Designing an antibody Fv against the RimO TRAM domain

An arginine stands out at this site, on a strand with one aspartate just before it and another two residues after. It offers a binder both a charged tip to pair with and a long hydrocarbon stem to lie against. It belongs to our target, the TRAM domain of ribosomal protein uS12 methylthiotransferase RimO from Rhodopseudomonas palustris.

Target sequence: KRKVGTRQQVIIDEAGPNGAKGRSKADAPQIDGHVYLSSRRPLRVGELVTAKIDRADAYDLHGTVAG

Starting antibody Fv: VH: QVQLQQSGPRLVRPSQTLSLTCAISGDSISALYKYWSWIRQSPSRGLEWLGRTTANVFIPNKYAVSVESRITVNPDTSRNQFTLQLNSVTPEDTALYYCARVELGILGSYTIDYWGQGTLVTVSS VL: QSALTQPASVSGSPGQSITISCTGTSSDIGGGHDVHWYQQHPDKAPKVLLYENSKRASGVSSRFSGSKSGNTASLTISGLQAEDQADYHCQSIDRNRRLVFGGGTKLTVL

Computed backbone of the complex, before any changes:
Amino acid sequence: KRKVGTRQQVIIDEAGPNGAKGRSKADAPQIDGHVYLSSRRPLRVGELVTAKIDRADAYDLHGTVAG
Amino acid sequence: QVQLQQSGPRLVRPSQTLSLTCAISGDSISALYKYWSWIRQSPSRGLEWLGRTTANVFIPNKYAVSVESRITVNPDTSRNQFTLQLNSVTPEDTALYYCARVELGILGSYTIDYWGQGTLVTVSS
Amino acid sequence: QSALTQPASVSGSPGQSITISCTGTSSDIGGGHDVHWYQQHPDKAPKVLLYENSKRASGVSSRFSGSKSGNTASLTISGLQAEDQADYHCQSIDRNRRLVFGGGTKLTVL
Repeated sequence: KRKVGTRQQVIIDEAGPNGAKGRSKADAPQIDGHVYLSSRRPLRVGELVTAKIDRADAYDLHGTVAG
Repeated sequence: QVQLQQSGPRLVRPSQTLSLTCAISGDSISALYKYWSWIRQSPSRGLEWLGRTTANVFIPNKYAVSVESRITVNPDTSRNQFTLQLNSVTPEDTALYYCARVELGILGSYTIDYWGQGTLVTVSS
Repeated sequence: QSALTQPASVSGSPGQSITISCTGTSSDIGGGHDVHWYQQHPDKAPKVLLYENSKRASGVSSRFSGSKSGNTASLTISGLQAEDQADYHCQSIDRNRRLVFGGGTKLTVL
């Protein structure tokens, strides 16, 4: 909820041509929710990206990869 | 404007698979923060959400508990459509079936903002 | 057996106000989840009327208002008109993000 509109550092756990699933590296490490991302560029597993968070849904976040 | 156009057979025999297609115009199945759902309506049960998909393959499909062992909902991005398959139907599956677009709100609300025209499916021998 | 409970029918005369209730449990409405309302005229698909408890969809008259408290949401229609005669459905989500509906309410205007 507080994270909507923020930029988060996201570690990519799974990646495909249209998007990815990852984890936030926020300062609250006990939170185990997923971050679902859309991206115009291919992402790689293990890559650290900056994402703008657009929606919150329980513990899961949704966003878009910045630049 | 967004329109959802349904197609598929209206009569299905018991034990067979009910298959319906929903074609999307005025929007993309890959649109962000949309879920593509099937809902059915009968006099005995009213409106009943069955399941949903999204074009983001990392977001798992979700199904109603009552049908989850028999249902598959799939996106077809190349045709801008999504499908319903409900296996092993019985007469209790007779209903008016709708496809629908669901908007994921900023704080996690799920609002159905567009509905297809409806397909009355009868399950009978 | 719908997940949310609505009265099966409600009636009122033109010009009157009526209220349709939608009651859930702690796993849906009582868990803080929003309620949405759909209007369905005979032989037509439902259309969104109110969303996020009280927000009116585009083009919906201010005669329609909504509220939520605890496990119960309410749809109020003031100044009843003949065209308001329809079925009304409430919808929310459960704790697992599955959509749940009320059983529907048939409103008769007479």

Every complex here is a computed model, and every binding outcome is a prediction rather than a measurement. HC and LC mark the binder's heavy and light chains, and numbering runs sequentially along each chain, without an antibody scheme.

In the starting model, CDR-H3 gathers around that arginine, target Arg55. HC Glu103 forms a salt bridge with it, HC Leu104 and Ile106 lie against it, and the backbones of HC Ile106 and Gly108 hydrogen-bond to that of target Ala56. HC Tyr33 meets target Asp54, while HC Tyr110 and LC Arg97 meet target Asp57. CDR-H2 covers a second patch, running from target Glu14 to Lys21 and including Tyr36. Each trial makes one replacement in the parent sequence, meaning the best design so far, and is judged against it.

When HC Ile106 to Pro is applied, predicted binding strengthens slightly. This CDR-H3 residue gives up contact with target Val4 but keeps its packing against target Arg55 and its backbone hydrogen bond with target Ala56. Proline has no amide hydrogen, yet its carbonyl can still accept a bond, and its ring may help hold the loop in a suitable shape. The variant becomes the parent sequence.

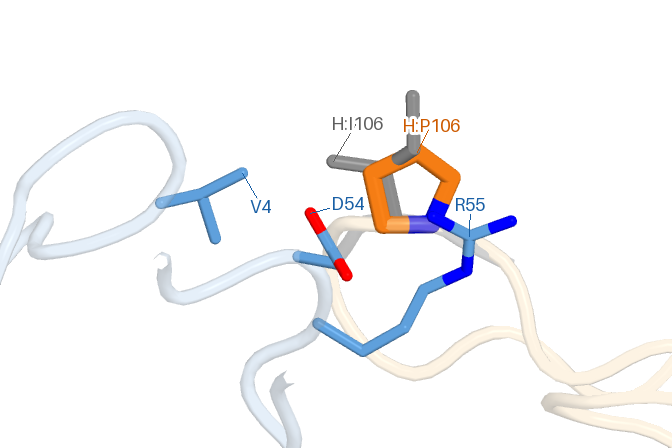
HC Ile106 to Pro, with the old side chain in gray, the new one in orange, and target Val4, Asp54 and Arg55 in blue. Only one of the repeated predictions is pictured each time, with dashes for its possible hydrogen bonds; some don't hold up in repeat predictions, and the text doesn't count them.

With HC Gly108 to Leu, the modelled binder appears to hold the target about as tightly. Glycine's backbone bond with target Ala56 gives way to packing against target Arg55, Ala56, Asp57 and His62, while nearby HC Leu104 loses some packing of its own and CDR-H2 contacts shift. Gains and losses plausibly cancel, and glycine stays.

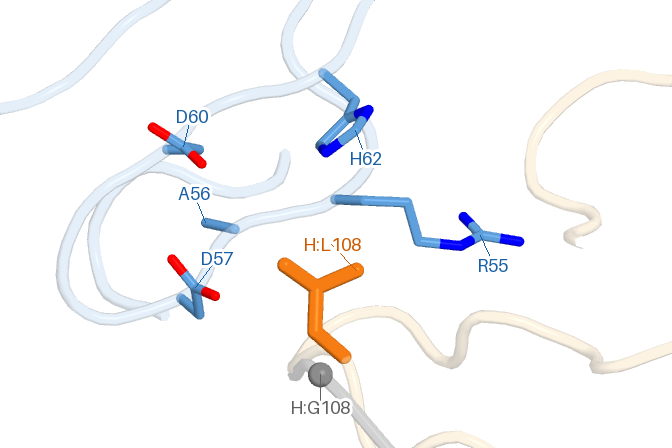
HC Gly108 to Leu, with target Arg55, Ala56, Asp57, Asp60 and His62.

In the HC Tyr33 to Phe variant, predicted recognition of the target is poorer. This CDR-H1 tyrosine hydrogen-bonds to target Asp54 and rests against target Asp54, Arg55 and His62. With phenylalanine, the binder cannot be placed reliably. Only the hydroxyl has been removed, which suggests that its bond to the carboxylate helps anchor the complex.

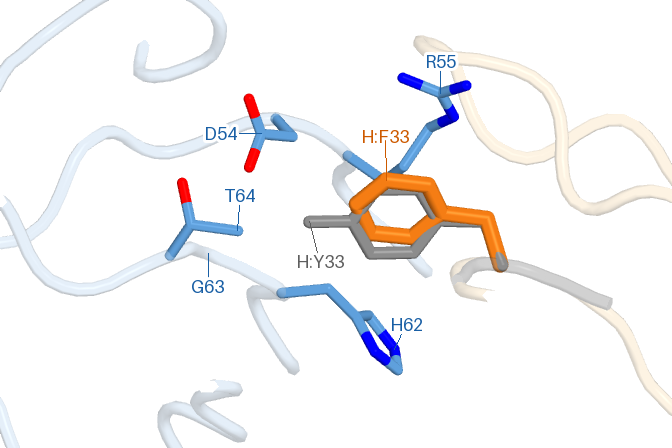
HC Tyr33 to Phe, with target Asp54, Arg55, His62, Gly63 and Thr64.

With HC Pro106 to Gln, the binder may well bind much as before, according to the prediction. Glutamine keeps proline's contacts and reaches target Val4 again, but HC Leu104 and Tyr110 lose their hold on target Asp57. The exchange brings no clear benefit, so proline remains.

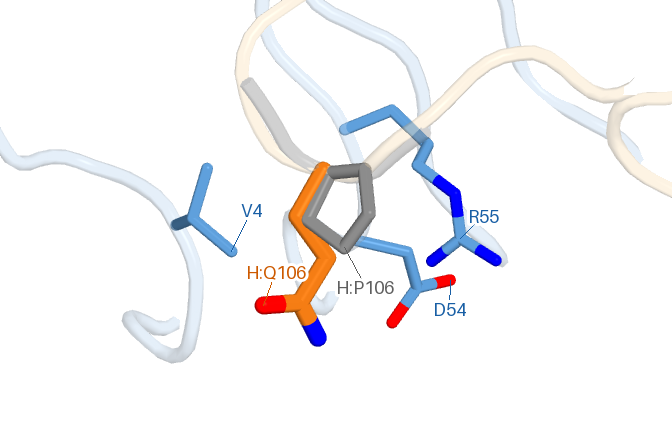
HC Pro106 to Gln, beside target Val4, Asp54 and Arg55.

As for LC Arg97 to Trp, the binder ends up with far worse predicted binding. The CDR-L3 arginine forms a salt bridge with target Asp57 and touches target Ala58, whereas the variant has no trustworthy arrangement on the target. A bulky, rigid indole is probably a poor substitute for a flexible polar side chain beside this carboxylate.

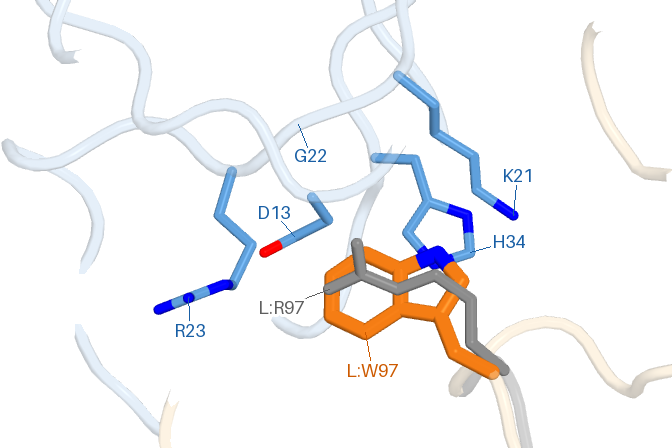
LC Arg97 to Trp, with the parent overlaid on the variant and target Asp13, Lys21, Gly22, Arg23 and His34 drawn.

When HC Leu107 to Gly is applied, binding is expected to weaken. In the parent sequence this CDR-H3 leucine only grazes target Val4 and Ala56, and glycine makes equally little contact. Elsewhere, HC Glu103 loses its salt bridge with target Arg55, and HC Leu104 and Tyr110 stop packing against target Asp57. The effect may be indirect, with a large side chain helping to shape the loop. Leucine is retained.

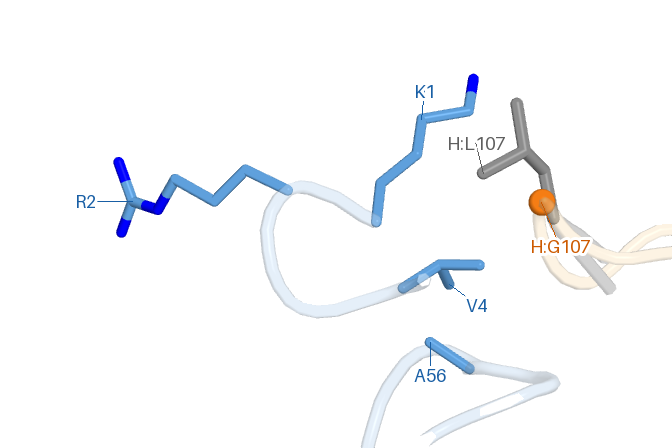
HC Leu107 to Gly, with target Lys1, Arg2, Val4 and Ala56.

With HC Pro106 to Thr, the binder appears in the model to bind about as tightly. Threonine leans on target Val4 in place of Arg55, and LC Arg97 slips away from target Ala58. The backbone bond with target Ala56 persists, which may be why several uncharged side chains serve here. The parent sequence is unchanged.

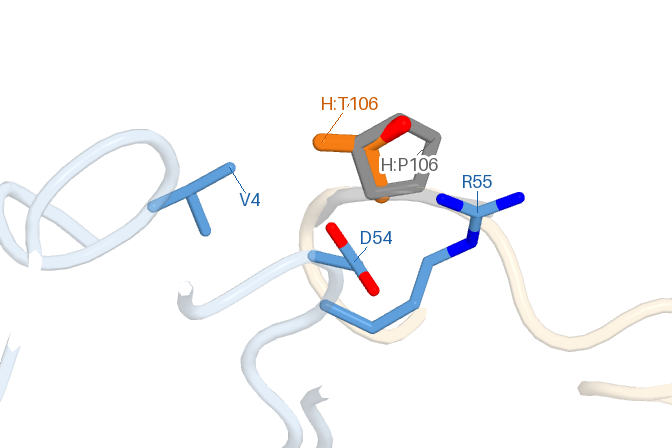
HC Pro106 to Thr, beside target Val4, Asp54 and Arg55.

In the HC Leu107 to Thr variant, computed recognition is probably poorer. Threonine reaches target Lys1, and LC Arg95 and Arg97 pick up target Tyr59, but the three contacts lost with glycine disappear again. A short, branched polar residue may support the loop less well than leucine, and it is not adopted.

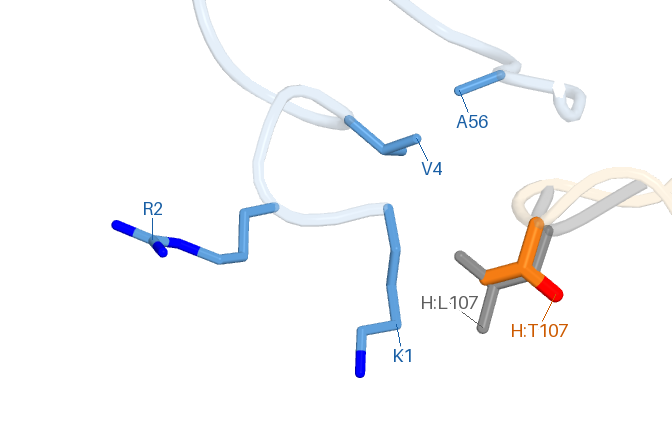
HC Leu107 to Thr, with target Lys1, Arg2, Val4 and Ala56.

With HC Phe58 to Asp, the binder is predicted to bind far less avidly. The CDR-H2 ring spreads over target Glu14, Ala15, Gly16, Gly19, Ala20, Lys21 and Tyr36, and without it the model finds no dependable placement. Glycines and alanines leave backbone exposed, a good surface for a flat ring. Aspartate likely covers too little of it and may also be repelled by target Glu14.

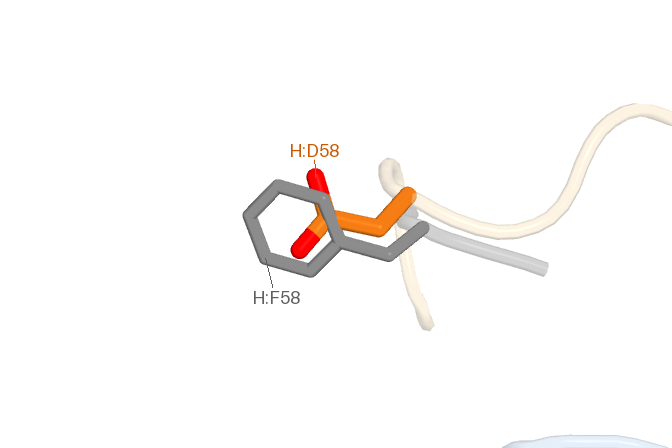
HC Phe58 to Asp, with the parent overlaid on the variant and no target residue near enough to draw.

As for LC Arg97 to His, the modelled binder ends up binding about as well as before. Histidine replaces the salt bridge to target Asp57 with a hydrogen bond and packing, and still touches target Ala58. HC Asn56 and Leu107 gain contacts, while HC Glu103 loses its salt bridge. A modestly sized polar partner seems sufficient for this aspartate, even without a full positive charge. Arginine stays in the parent sequence.

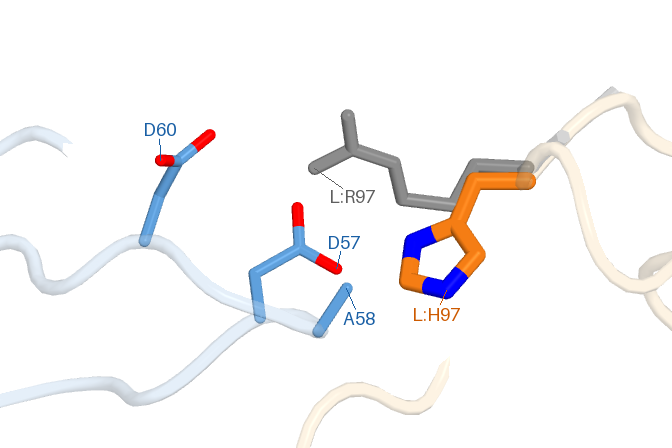
LC Arg97 to His, with target Asp57, Ala58 and Asp60.

When HC Gly105 to Tyr is applied, predicted binding persists essentially unchanged. Glycine at this CDR-H3 position merely brushes target Arg55, and tyrosine does little more. HC Leu107 gains contacts with target Arg2 and Val4, while some packing against target Asp57 and Ala58 is lost. The ring apparently has no surface to cover, and it is not carried forward.

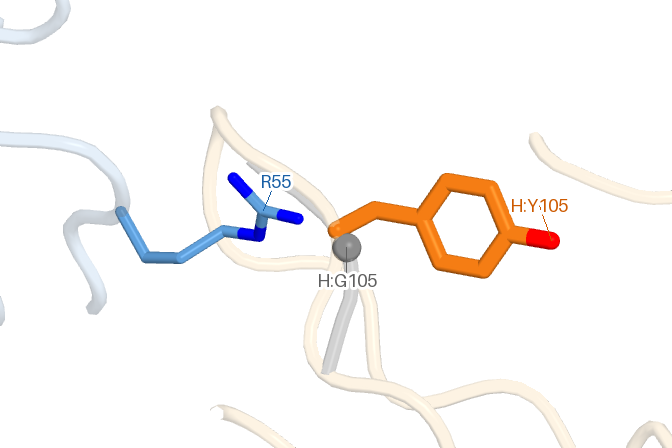
HC Gly105 to Tyr, near target Arg55.

With HC Leu107 to Met, the computed complex appears about as tight. Methionine, like leucine, only skims the target, and the one addition is a hydrogen bond from LC Arg97 to the backbone of target Asp57. One large nonpolar residue seems to stand in for another, and leucine is kept.

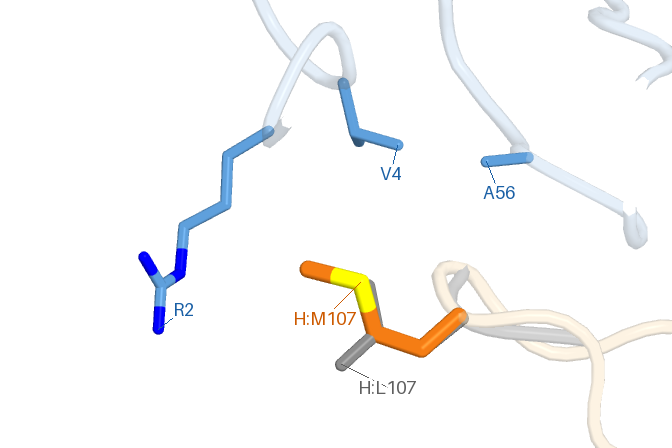
HC Leu107 to Met, with target Arg2, Val4 and Ala56.

In the HC Tyr33 to Thr variant, recognition is predicted to be far poorer, and the binder's position becomes uncertain. Threonine has a hydroxyl, but is probably too short to deliver it to target Asp54 or to cover target Arg55 and His62. Taken with the milder loss for phenylalanine, this suggests that ring and hydroxyl both contribute.

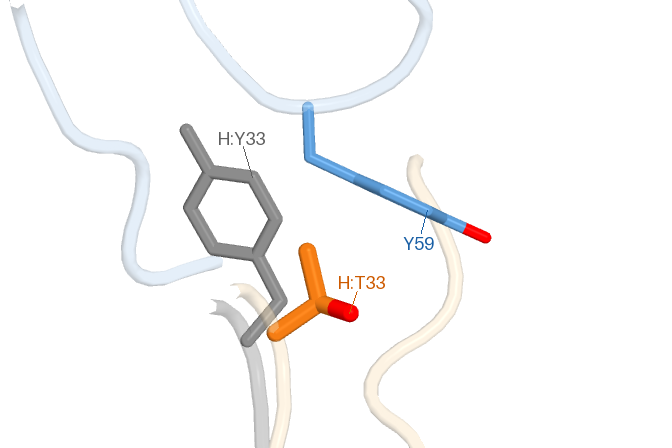
HC Tyr33 to Thr, with the parent overlaid on the variant and target Tyr59 drawn.

With HC Asn56 to Trp, the binder is expected to bind much less avidly. This CDR-H2 asparagine sits just at the edge of contact with target Gly19, Ala20, Tyr36 and Leu37, and the variant yields no convincing complex. Light contact need not mean spare room: the indole may crowd a narrow gap between loop and target.

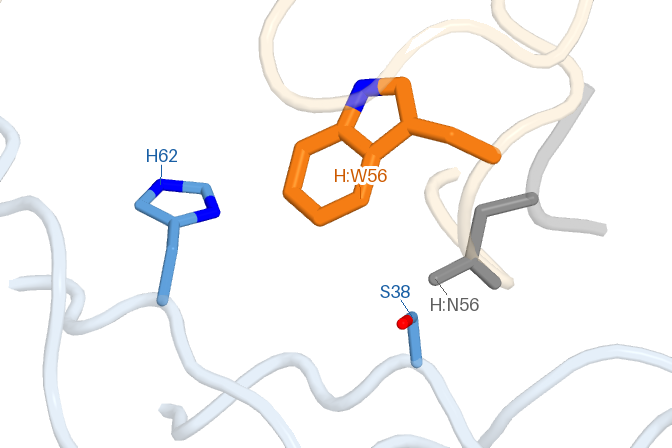
HC Asn56 to Trp, with the parent overlaid on the variant and target Ser38 and His62 drawn.

As for HC Leu107 to Phe, predicted binding ends up about the same, and the parent sequence stands. The ring rests on target Val4. The three contacts lost with glycine and threonine are lost here too, including the HC Glu103 salt bridge, so their loss alone cannot explain those outcomes. A preference for nonpolar bulk fits the whole series better.

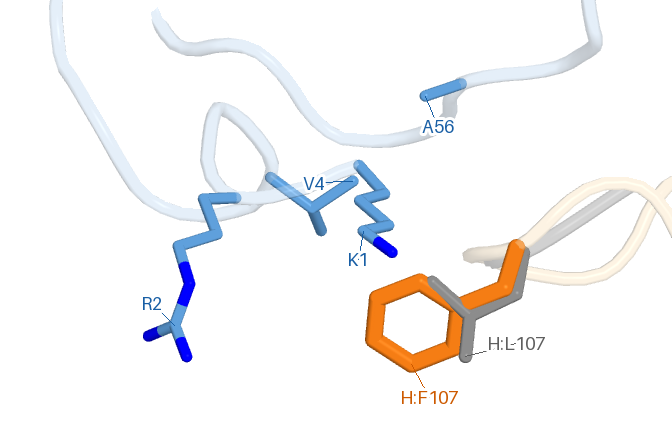
HC Leu107 to Phe, with target Lys1, Arg2, Val4 and Ala56.

When HC Phe58 to Tyr is applied, binding is predicted to strengthen. The ring keeps most of its footprint, giving up target Gly16 and Tyr36, and the residue now hydrogen-bonds to the backbone of target Ala15. HC Asn56 and Val57 also gain bonds to the backbone of target Ala20 and Asn18, respectively. The added hydroxyl may help seat the whole loop on this exposed main chain. The variant becomes the parent sequence.

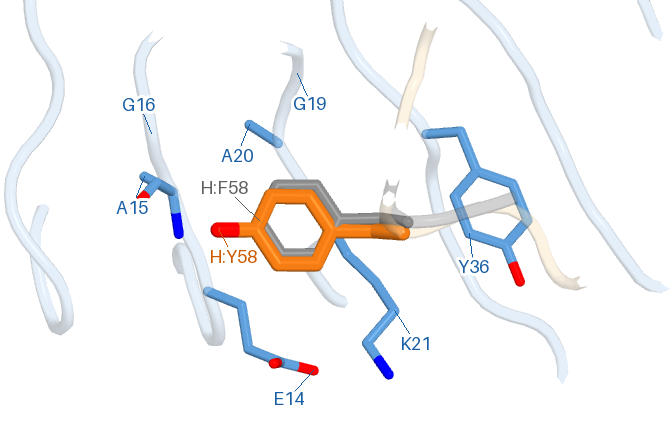
HC Phe58 to Tyr, with target Glu14, Ala15, Gly16, Gly19, Ala20, Lys21 and Tyr36.

With HC Pro106 to Asp, the modelled binder appears to bind far less tightly. Proline's contacts with target Arg55 and Ala56 give way to a complex too uncertain to interpret. Since isoleucine, glutamine and threonine are tolerated, loss of the ring is unlikely to be the main cause. Negative charge may be costly to bury here, or unwelcome near target Asp54, despite the neighbouring arginine.

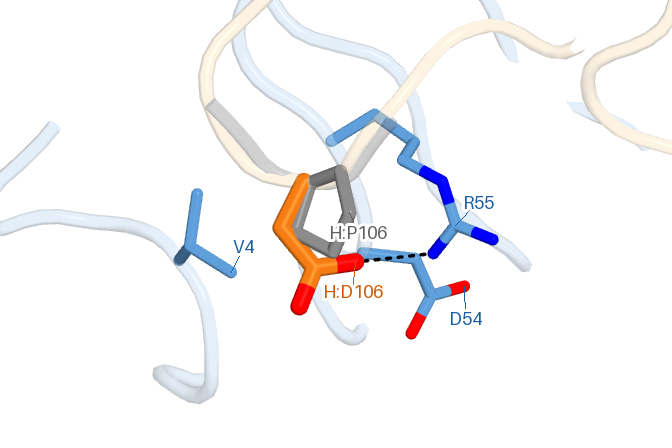
HC Pro106 to Asp, beside target Val4, Asp54 and Arg55.

In the LC Arg97 to Trp variant, now made on the parent sequence carrying HC Tyr58, predicted recognition is again far poorer. The salt bridge with target Asp57 is gone and the binder sits differently, with tryptophan against target Glu14, Ala15, Ala20 and Lys21 and bonded to the Ala15 backbone. That is the patch HC Tyr58 normally occupies, so these new contacts signal a displaced interface.

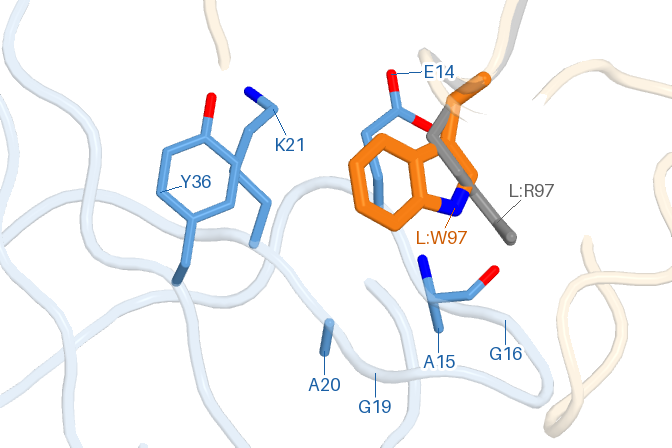
LC Arg97 to Trp, with the parent overlaid on the variant and target residues including Glu14, Ala15, Ala20 and Lys21.

With HC Ile59 to Glu, the binder is predicted to bind more avidly. Both side chains lie against target Tyr36 from CDR-H2, and glutamate forms no salt bridge. Farther away, LC Arg95 gains a backbone hydrogen bond to target Tyr59 and LC Arg97 settles against the same residue, while HC Leu104 and Tyr110 lose packing against target Asp57. Those shifts also accompany HC Leu107 to Thr, so the contacts do not readily explain the gain. The replacement is carried forward.

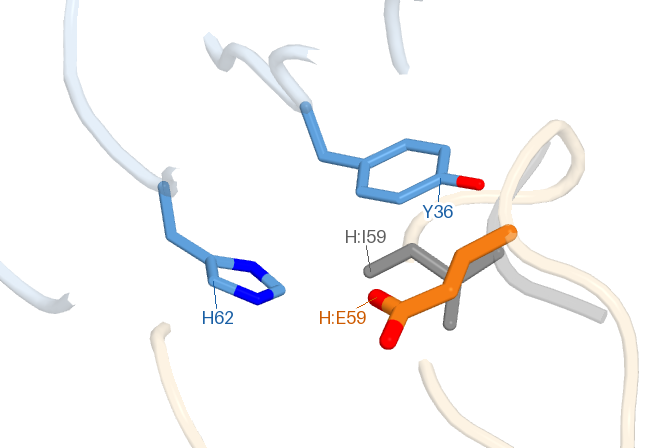
HC Ile59 to Glu, with target Tyr36 and His62.

The best design overall combines HC Ile106 to Pro, HC Phe58 to Tyr and HC Ile59 to Glu. Its predicted binding is far better than that of the starting design, and its interface is modelled with moderate confidence.

Final design: VH: QVQLQQSGPRLVRPSQTLSLTCAISGDSISALYKYWSWIRQSPSRGLEWLGRTTANVYEPNKYAVSVESRITVNPDTSRNQFTLQLNSVTPEDTALYYCARVELGPLGSYTIDYWGQGTLVTVSS VL: QSALTQPASVSGSPGQSITISCTGTSSDIGGGHDVHWYQQHPDKAPKVLLYENSKRASGVSSRFSGSKSGNTASLTISGLQAEDQADYHCQSIDRNRRLVFGGGTKLTVL

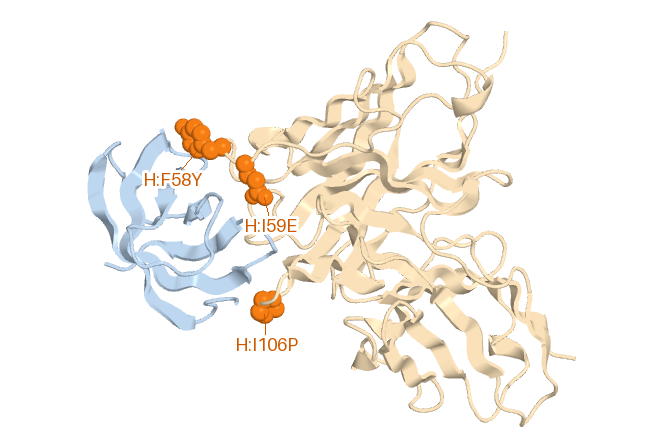
The whole final complex, with the target in pale blue, the binder in pale orange and the side chains that differ from the start as orange spheres.

The predictions favor a binder with two tyrosine anchors: HC Tyr33 against target Asp54, Arg55 and His62, and HC Tyr58 over the exposed backbone around target Ala15. Beside the second, they favor the compact asparagine at HC position 56 and glutamate at HC position 59. CDR-H3 does best following target Arg55 and Ala56 through backbone bonds, with an uncharged residue at HC position 106, where proline slightly surpasses isoleucine, and a large nonpolar one at HC position 107. Target Asp57 calls for a polar partner at LC position 97, either arginine or histidine.

The same predictions argue against aspartate at HC positions 58 and 106, tryptophan at HC position 56 or LC position 97, small residues at HC position 107, and removing the ring or hydroxyl of HC Tyr33. Extra bulk at HC positions 105 and 108 is tolerated but brings no computed advantage.